Q: The target is an FkbM family methyltransferase from Neorhizobium.

Target sequence: MQMNHVLPNAMYVVRRSIGRTIVEPLRRRQFARESDVFTHRTNRGYIFNLDPAQSIDEAIFVEGWFEGRFLEFLQGRFEPGAVALDIGANIGNHAIHLNRDFAEIHCFEPNPDAFRRLTENIRSNRLDNIRLHQAALGDCDDTLMFRENLEGNLGASGFVEDDRPSGHSRILRLPVFEADKLIRRLGITRVDFIKIDVEGFELRVLKGLRSTIAFNRPIVSFEFHGHLAAPEDFGKLTACLPDYQFYDLEYAPESASTLEKLKWNFRHGGAPVLNRFDRPEPRTYENILAFPSQDTFSRFTNRPSAALAI

Starting binder: MKVSVNFLTKDGNLFNKEIDEDELEEKIKEYVEEYDAKEVFITKDNKIFISEIGENGDIKFVED

In silico complex, binder last:
């Protein structure tokens, strides 16, 4: 019987509910009053230079981090000495919150505005195990057109095929590097985890990583929009990840009552559920986790999350 | 016309700068000092070209 885990898990659910219902609405109102970039120390002790016009920044201010349940699930599960690639690092939310989980993190961010902010945030926290690369990874060395979204969601920016103006955006010509070649040039000899969030460029990133993936067999996380994809699109991605197993994370529904969340947590032992799949449903998968073997999956899932270790 | 130039620092970071072609040598020397760069390169036609200092002190890019 797991009685020693019931009370800490219940306390976690209750504290999260109070945060969501009382603290977060207050912080949302505070954030809405900001008009200029400002420096903020989160309740996790990290410093961010936040732009009040940006949705990721609002999440960091209001909730303390962006994609916090995913980050919380990852924390404590990697072996000492692990190395990560954060491809599409944006302003550093993921790399900063995972800095203690990896001996080294390599952030790749081609967008000059995002990269400037990434650099500021890493330096504000004095994190010397994070390497910064103003570069896009792909399947060849090139210079491509990139549409930068200037309002609301810098993370919605991406490579495009035409230069037509679109609302509040601008077109840049940014370098793309063949991923395996740049990784070798940077002297990166070990890779245990790769996070890919590049707004539709994932296939070209994965194609460029073939040797890195074959040699290192890392855990890979990526986004997939099943409702927008052609039937063959997922198969193209998985062809770059031979013999990998794919999982989706299931969390307690955010709209559920506190009692329903406690029941869910009791049924599932406090951790999100990893659901294996072979064929994607027509929906968005924010953070697919791809494991190179059953052994890697078992080692990863048998390590308790740091948030639930006690 | 602008050239996209990459600066690999001695501490393992990579920075990118768009430099006007007519200012290329001046700006590269400036950024090499600013970033403490150990390597300067461009990419073109699926190839990497590394910066070298010529005998006249001018900068040229040589295929890696």
């Amino acid at each position: 019987m797991q009685m020693n885990h019931v009370l800490p898990n219940a306390m976690y659910v209750v504290r999260r509910s109070i945060g969501r219902t009382i603290v977060e609405p207050l912080r949302r109102r505070q954030f809405a009053r900001e008009s200029d970039v400002f420096t903020h120390r989160t309740n996790r002790g990290y410093i961010f230079n936040l732009d009040p016009a940006q949705s990721i920044d609002e999440a960091i201010f209001v909730e303390g981090w962006f994609e916090g349940r995913f980050l919380e699930f990852l924390q404590g599960r990697f072996e000492p000495g692990a190395v990560a690639l954060d491809i599409g690092a944006n302003i550093g939310n993921h790399a900063i919150h995972l800095n203690r989980d990896f001996a080294e993190i390599h952030c790749f961010e081609p967008n000059p505005d995002a990269f400037r902010r990434l650099t500021e945030n890493i330096r504000s926290n004095r994190l010397d195990n994070i390497r910064l690369h103003q570069a896009a990874l792909g399947d060849c060395d090139d210079t491509l057109m990139f549409r930068e979204n200037l309002e609301g969601n810098l993370g919605a920016s991406g490579f495009v095929e035409d230069d037509r103006p679109s609302g509040h955006s601008r077109i840049l010509r940014l370098p793309v590097f063949e991923a395996d070649k740049l990784i070798r040039r940077l002297g990166i000899t070990r890779v245990d985890f790769i996070k890919i969030d590049v707004e539709g460029f994932e296939l070209r990133v994965l194609k460029g990583l073939r040797s890195t993936i074959a040699f290192n067999r890392p855990i890979v996380s990526f986004e997939f929009h099943g409702h927008l994809a052609a039937p063959e699109d997922f198969g193209k991605l998985t062809a770059c990840l031979p013999d990998y197993q794919f999982y989706d994370l299931e969390y307690a529904p955010e709209s559920a009552s506190t009692l329903e969340k406690l029941k869910w947590n009791f049924r599932h032992g406090g951790a999100p559920v990893l659901n294996r799949f072979d064929r994607p449903e027509p929906r968005t998968y924010e953070n697919i986790l791809a494991f190179p073997s059953q052994d890697t999956f078992s080692r990863f899932t048998n390590r308790p999350s740091a948030a639930l270790a006690i | 016309m602008k050239v996209s130039v990459n600066f690999l620092t001695k501490d393992g970071n990579l920075f990118n700068k768009e430099i006007d072609e007519d200012e290329l040598e001046e700006k590269i020397k400036e950024y090499v000092e600013e970033y403490d760069a150990k390597e300067v390169f461009i990419t073109k036609d699926n190839k990497i070209f590394i910066s070298e200092i010529g005998e006249n002190g001018d900068i040229k890019f040589v295929e890696d």

A: All structures and outcomes here are computed predictions, untested by experiment.

Q: The first round is N46G. Binder loop residue N46 hydrogen-bonds to the backbone of target D141. What happens?

A: The swap is predicted to be harmless. Glycine only grazes D141, suggesting those bonds are dispensable. The starting design remains the baseline.

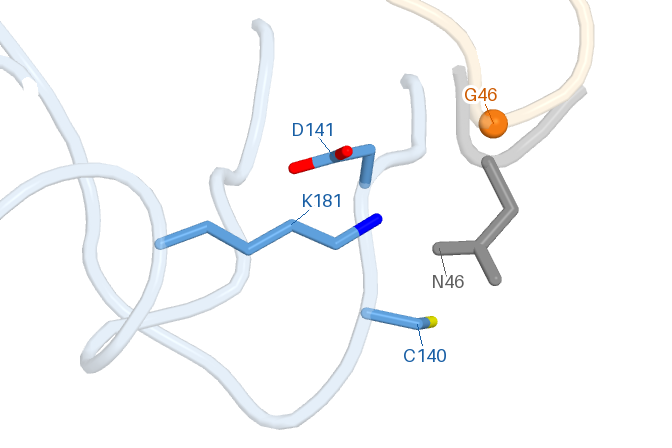
N46G beside target C140, D141 and K181, with the old side chain gray, the new one orange and target residues blue. Only one of the repeated predictions is pictured each time, with dashes for its possible hydrogen bonds; the text follows the consensus of the predictions, so the two can differ.

Q: What about S4F, in the binder's first strand, where serine hardly reaches target P175?

A: The modelled interaction gets stronger, and S4F enters the baseline. The phenylalanine rests against P175, probably covering nonpolar surface that serine leaves exposed.

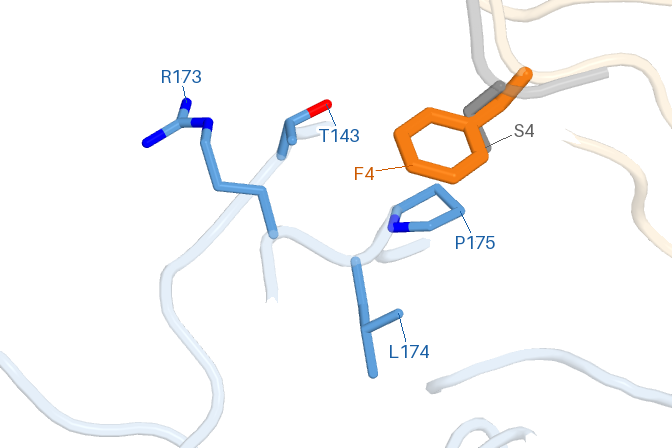
S4F with target T143, R173, L174 and P175.

Q: In the binder's third strand, F41 lies against target R185. How does F41D fare?

A: It is predicted to be very harmful, so F41 stays. Aspartate forms a salt bridge with R185, but neighboring contacts rearrange. The charge pair apparently cannot replace a broad ring against the arginine.

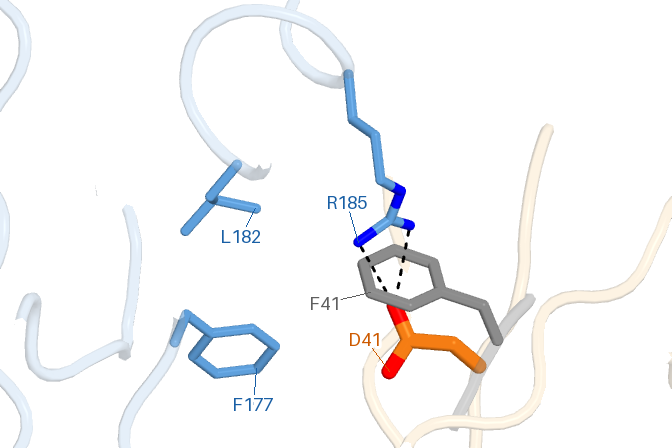
F41D with target F177, L182 and R185.

Q: Next come N16Y, T43L, N46G and I50V together. Binder N16, in the second strand, contacts target Q134; T43, in the third, meets target D141 and F177. Binder N46 hydrogen-bonds to target D141 and K181, while I50, in the fourth strand, skims target R185.

A: The combination is predicted to improve binding and becomes the baseline. Y16 keeps Q134, reaches target P175 and hydrogen-bonds to the backbone of target P110. L43 touches D141, P175 and F177, while G46 and V50 make little contact. Fuller coverage of P175 and F177 may explain the gain, though no single swap can be credited.

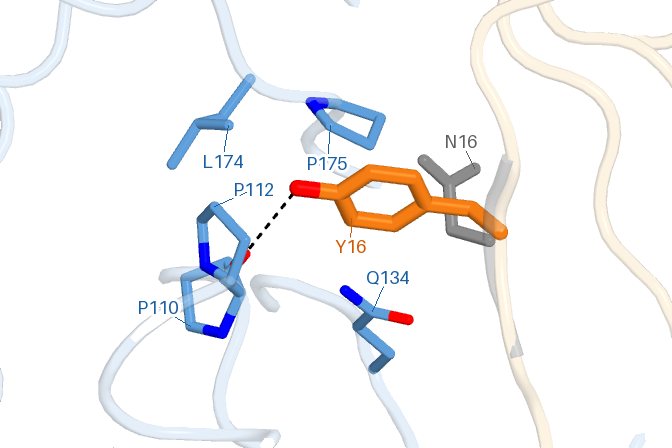
N16Y with target P110, P112, Q134, L174 and P175.

Q: Binder N6, in the first strand, sits against target F177. What does N6A do?

A: The modelled interaction gets weaker, and N6 is kept. Alanine scarcely reaches F177, and binder F41 loses its contact with that ring too. Asparagine's extra length probably helps fill this patch.

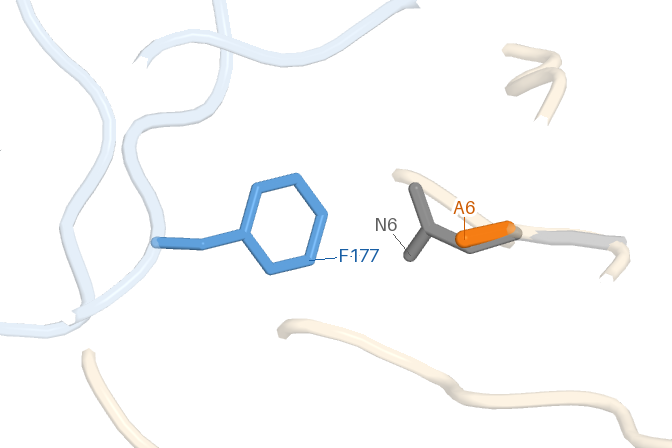
N6A beside target F177.

Q: What about G12F, N13L, Y16N and L43K together? In the binder's second strand, G12 brushes target R131 and H133, N13 bonds to target L132's backbone, and Y16 meets target P110, Q134 and P175. Binder L43 covers target D141, P175 and F177.

A: This set is predicted to impair binding severely and is dropped. The binder cannot be placed reliably on the target, so there are no contacts to explain the loss.

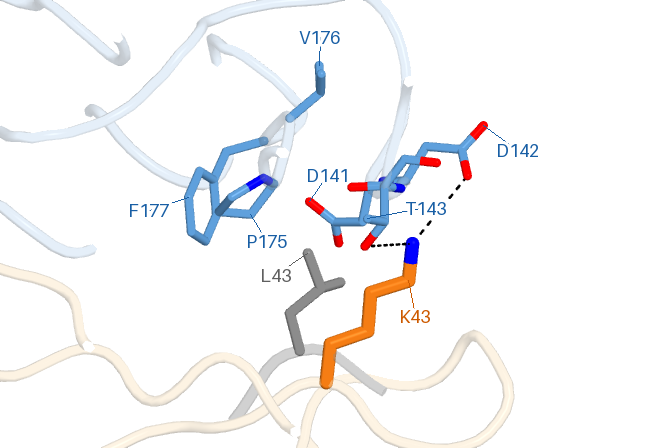
L43K, one of this round's swaps, with target D141, P175 and F177.

Q: Another round combines F4Y, L14F, Y16F and E39L. Binder F4 rests on target R173 and P175. Binder L14, in the second strand, pairs backbones with target L132 and Q134 and touches H133, L182 and L186. Binder Y16 bonds to target P110 and Q134, and third-strand E39 forms a salt bridge with target R185.

A: The modelled interaction gets much weaker, leaving the baseline unchanged. Y4 bonds to R173's backbone and F14 touches more of the target, but F16 loses its hydrogen bonds, L39 loses R185, and binder F15 leaves target F115. The missing salt bridge or crowding by F14 could be responsible, but this round cannot separate them.

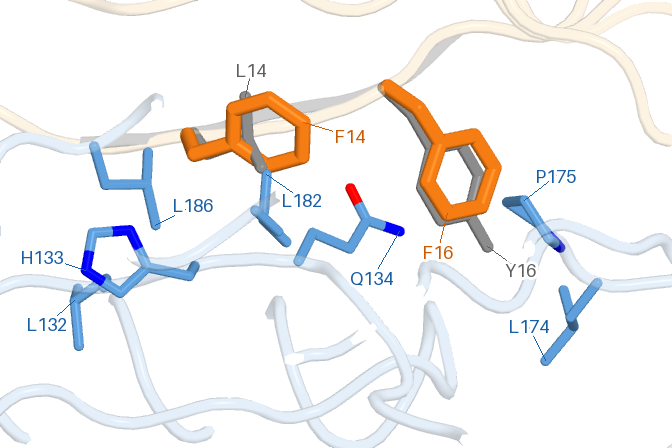
L14F and Y16F with target L132, H133, Q134, P175, L182 and L186.

Q: Binder E52, in the fourth strand, has no lasting contact with the target. And E52D?

A: Predicted binding is essentially unchanged, and the baseline stands. Aspartate keeps the charge and likewise stays off the target.

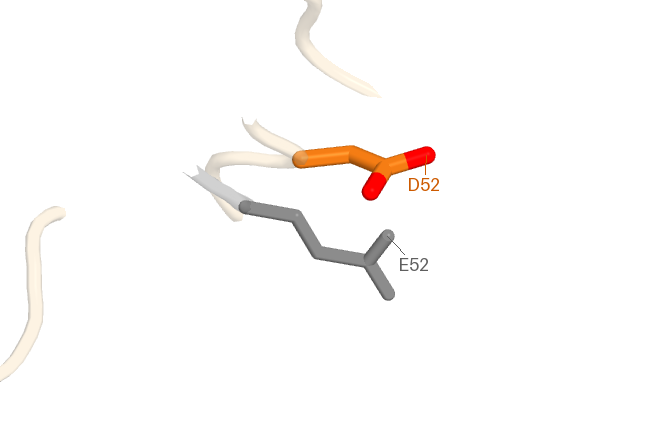
E52D, with no target residue near enough to draw.

Q: How about I28V, in the binder's helix, where isoleucine makes no consistent target contact?

A: It is predicted to be harmless, but is not carried forward. Valine makes none either, and the fold presumably tolerates a slightly smaller side chain.

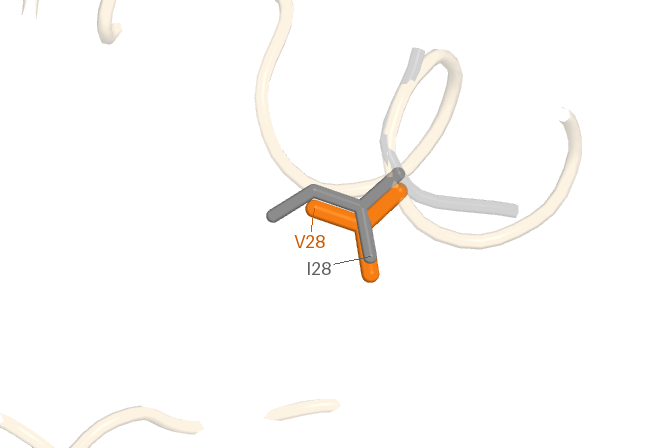
I28V, with no target residue within drawing range.

Q: Binder N13 leans on target L132 and hydrogen-bonds to its backbone. What comes of N13H?

A: The modelled interaction is about as strong as before, so N13 stays. Histidine preserves the bond and leans on target R131 instead, apparently an even exchange.

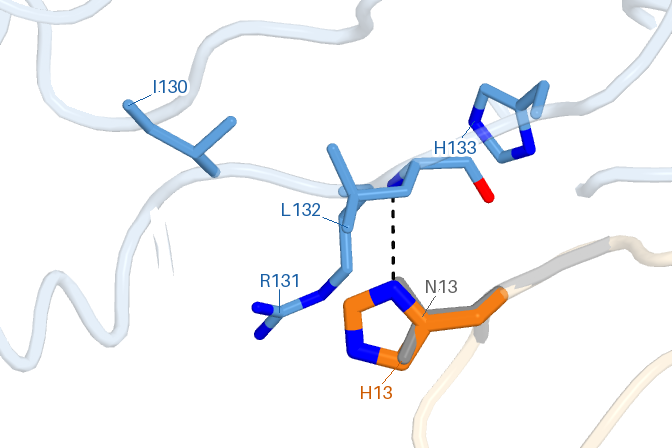
N13H with target I130, R131, L132 and H133.

Q: Now take F4I, N6A, F15L and Y16H. Binder F4 touches target R173 and P175, N6 touches target F177, second-strand F15 touches target F115, and Y16 touches target P110, Q134 and P175.

A: Together they are predicted to be highly harmful, and none is kept. No dependable arrangement of the complex emerges. Shrinking several contact residues at once may remove too much packing, although only N6A has been seen alone.

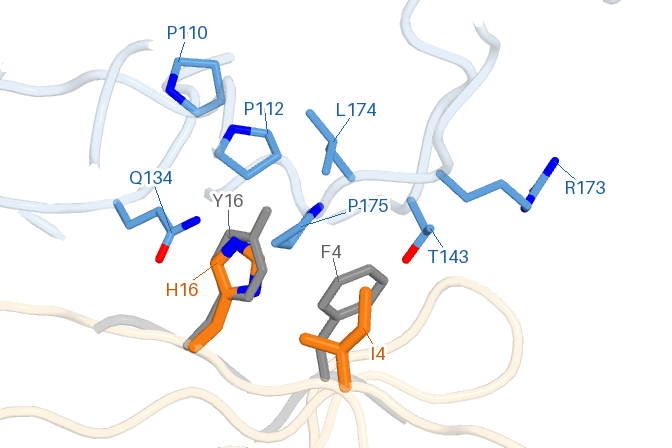
Y16H and F4I with target P110, Q134, R173 and P175.

Q: What does L43K do by itself, replacing the binder leucine that covers target D141, P175 and F177?

A: It is predicted to impair binding greatly, so L43 remains. Lysine still touches D141 and bonds to the backbone of target D142, but gives up P175 and F177. Despite the nearby acids, this spot seems to favor nonpolar packing. That may also contribute to the loss in the earlier combination containing L43K.

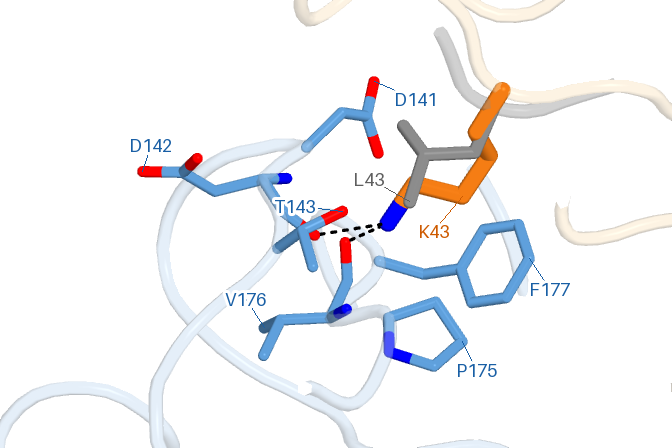
L43K with target D141, D142, T143, P175, V176 and F177.

Q: At the binder's C-terminus, D64 forms a salt bridge with target R185. What about D64Y?

A: The modelled interaction gets far weaker, and D64 is retained. Tyrosine lies against target K181 and R185, but that packing probably cannot make up for a negative side chain beside these positive residues.

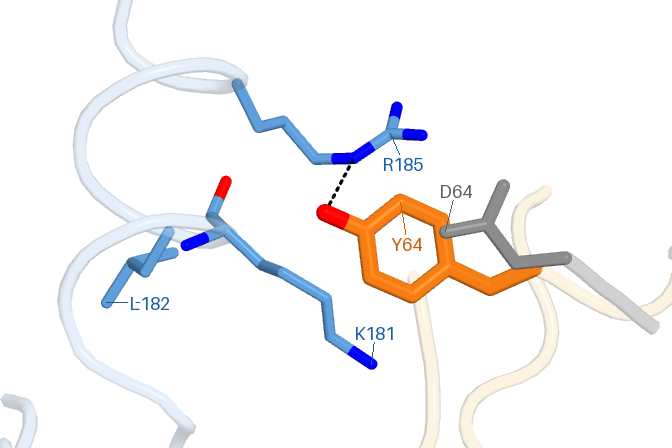
D64Y with target K181, L182 and R185.

Q: And Y16F alone? Binder Y16 bonds to target P110's backbone and rests on target Q134 and P175.

A: The swap is predicted to be harmless, and the baseline holds. Phenylalanine loses the P110 bond but keeps the packing and the backbone hydrogen bond with Q134. The hydroxyl therefore looks optional, and its removal alone is unlikely to explain the earlier setback involving Y16F.

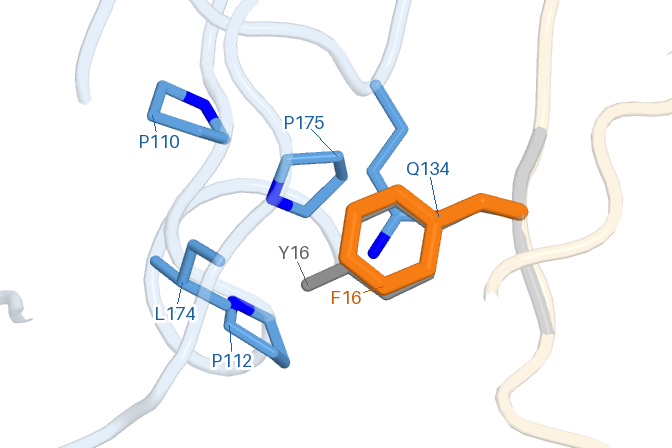
Y16F with target P110, P112, Q134, L174 and P175.

Q: Which design comes out best overall?

A: The one carrying S4F, N16Y, T43L, N46G and I50V. It is predicted to bind better than the start, with a confidently modelled interface.

Final binder: MKVFVNFLTKDGNLFYKEIDEDELEEKIKEYVEEYDAKEVFILKDGKIFVSEIGENGDIKFVED

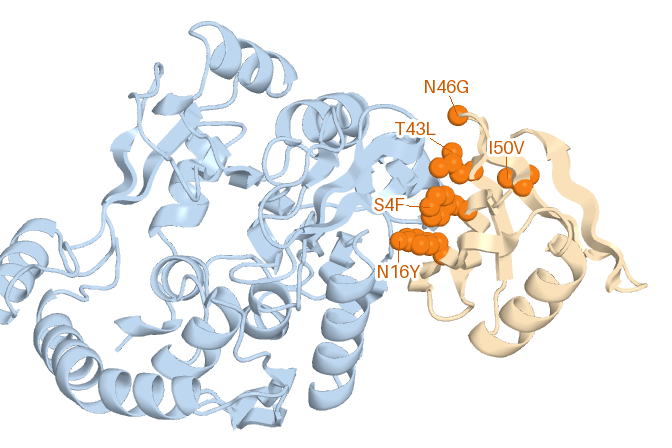
The whole final complex, with the target pale blue, the binder pale orange and side chains changed from the start as orange spheres.

Q: What does this target want from a binder?

A: The predictions favor a strand that pairs with target L132 and Q134 through binder L14, flanked by a hydrogen-bonding side chain at 13 and by F15 against target F115. They also favor covering target P175 and F177, with aromatic rings at binder positions 4, 16 and 41, leucine at 43, and asparagine rather than alanine at 6. Target R185 appears to want acidic partners, at binder 64 and, less certainly, 39.

The swaps to avoid are those that put aspartate at 41 or lysine at 43, trade away the acid at 64, or shrink several packing residues together. A new hydrogen bond or salt bridge need not repay the packing it displaces.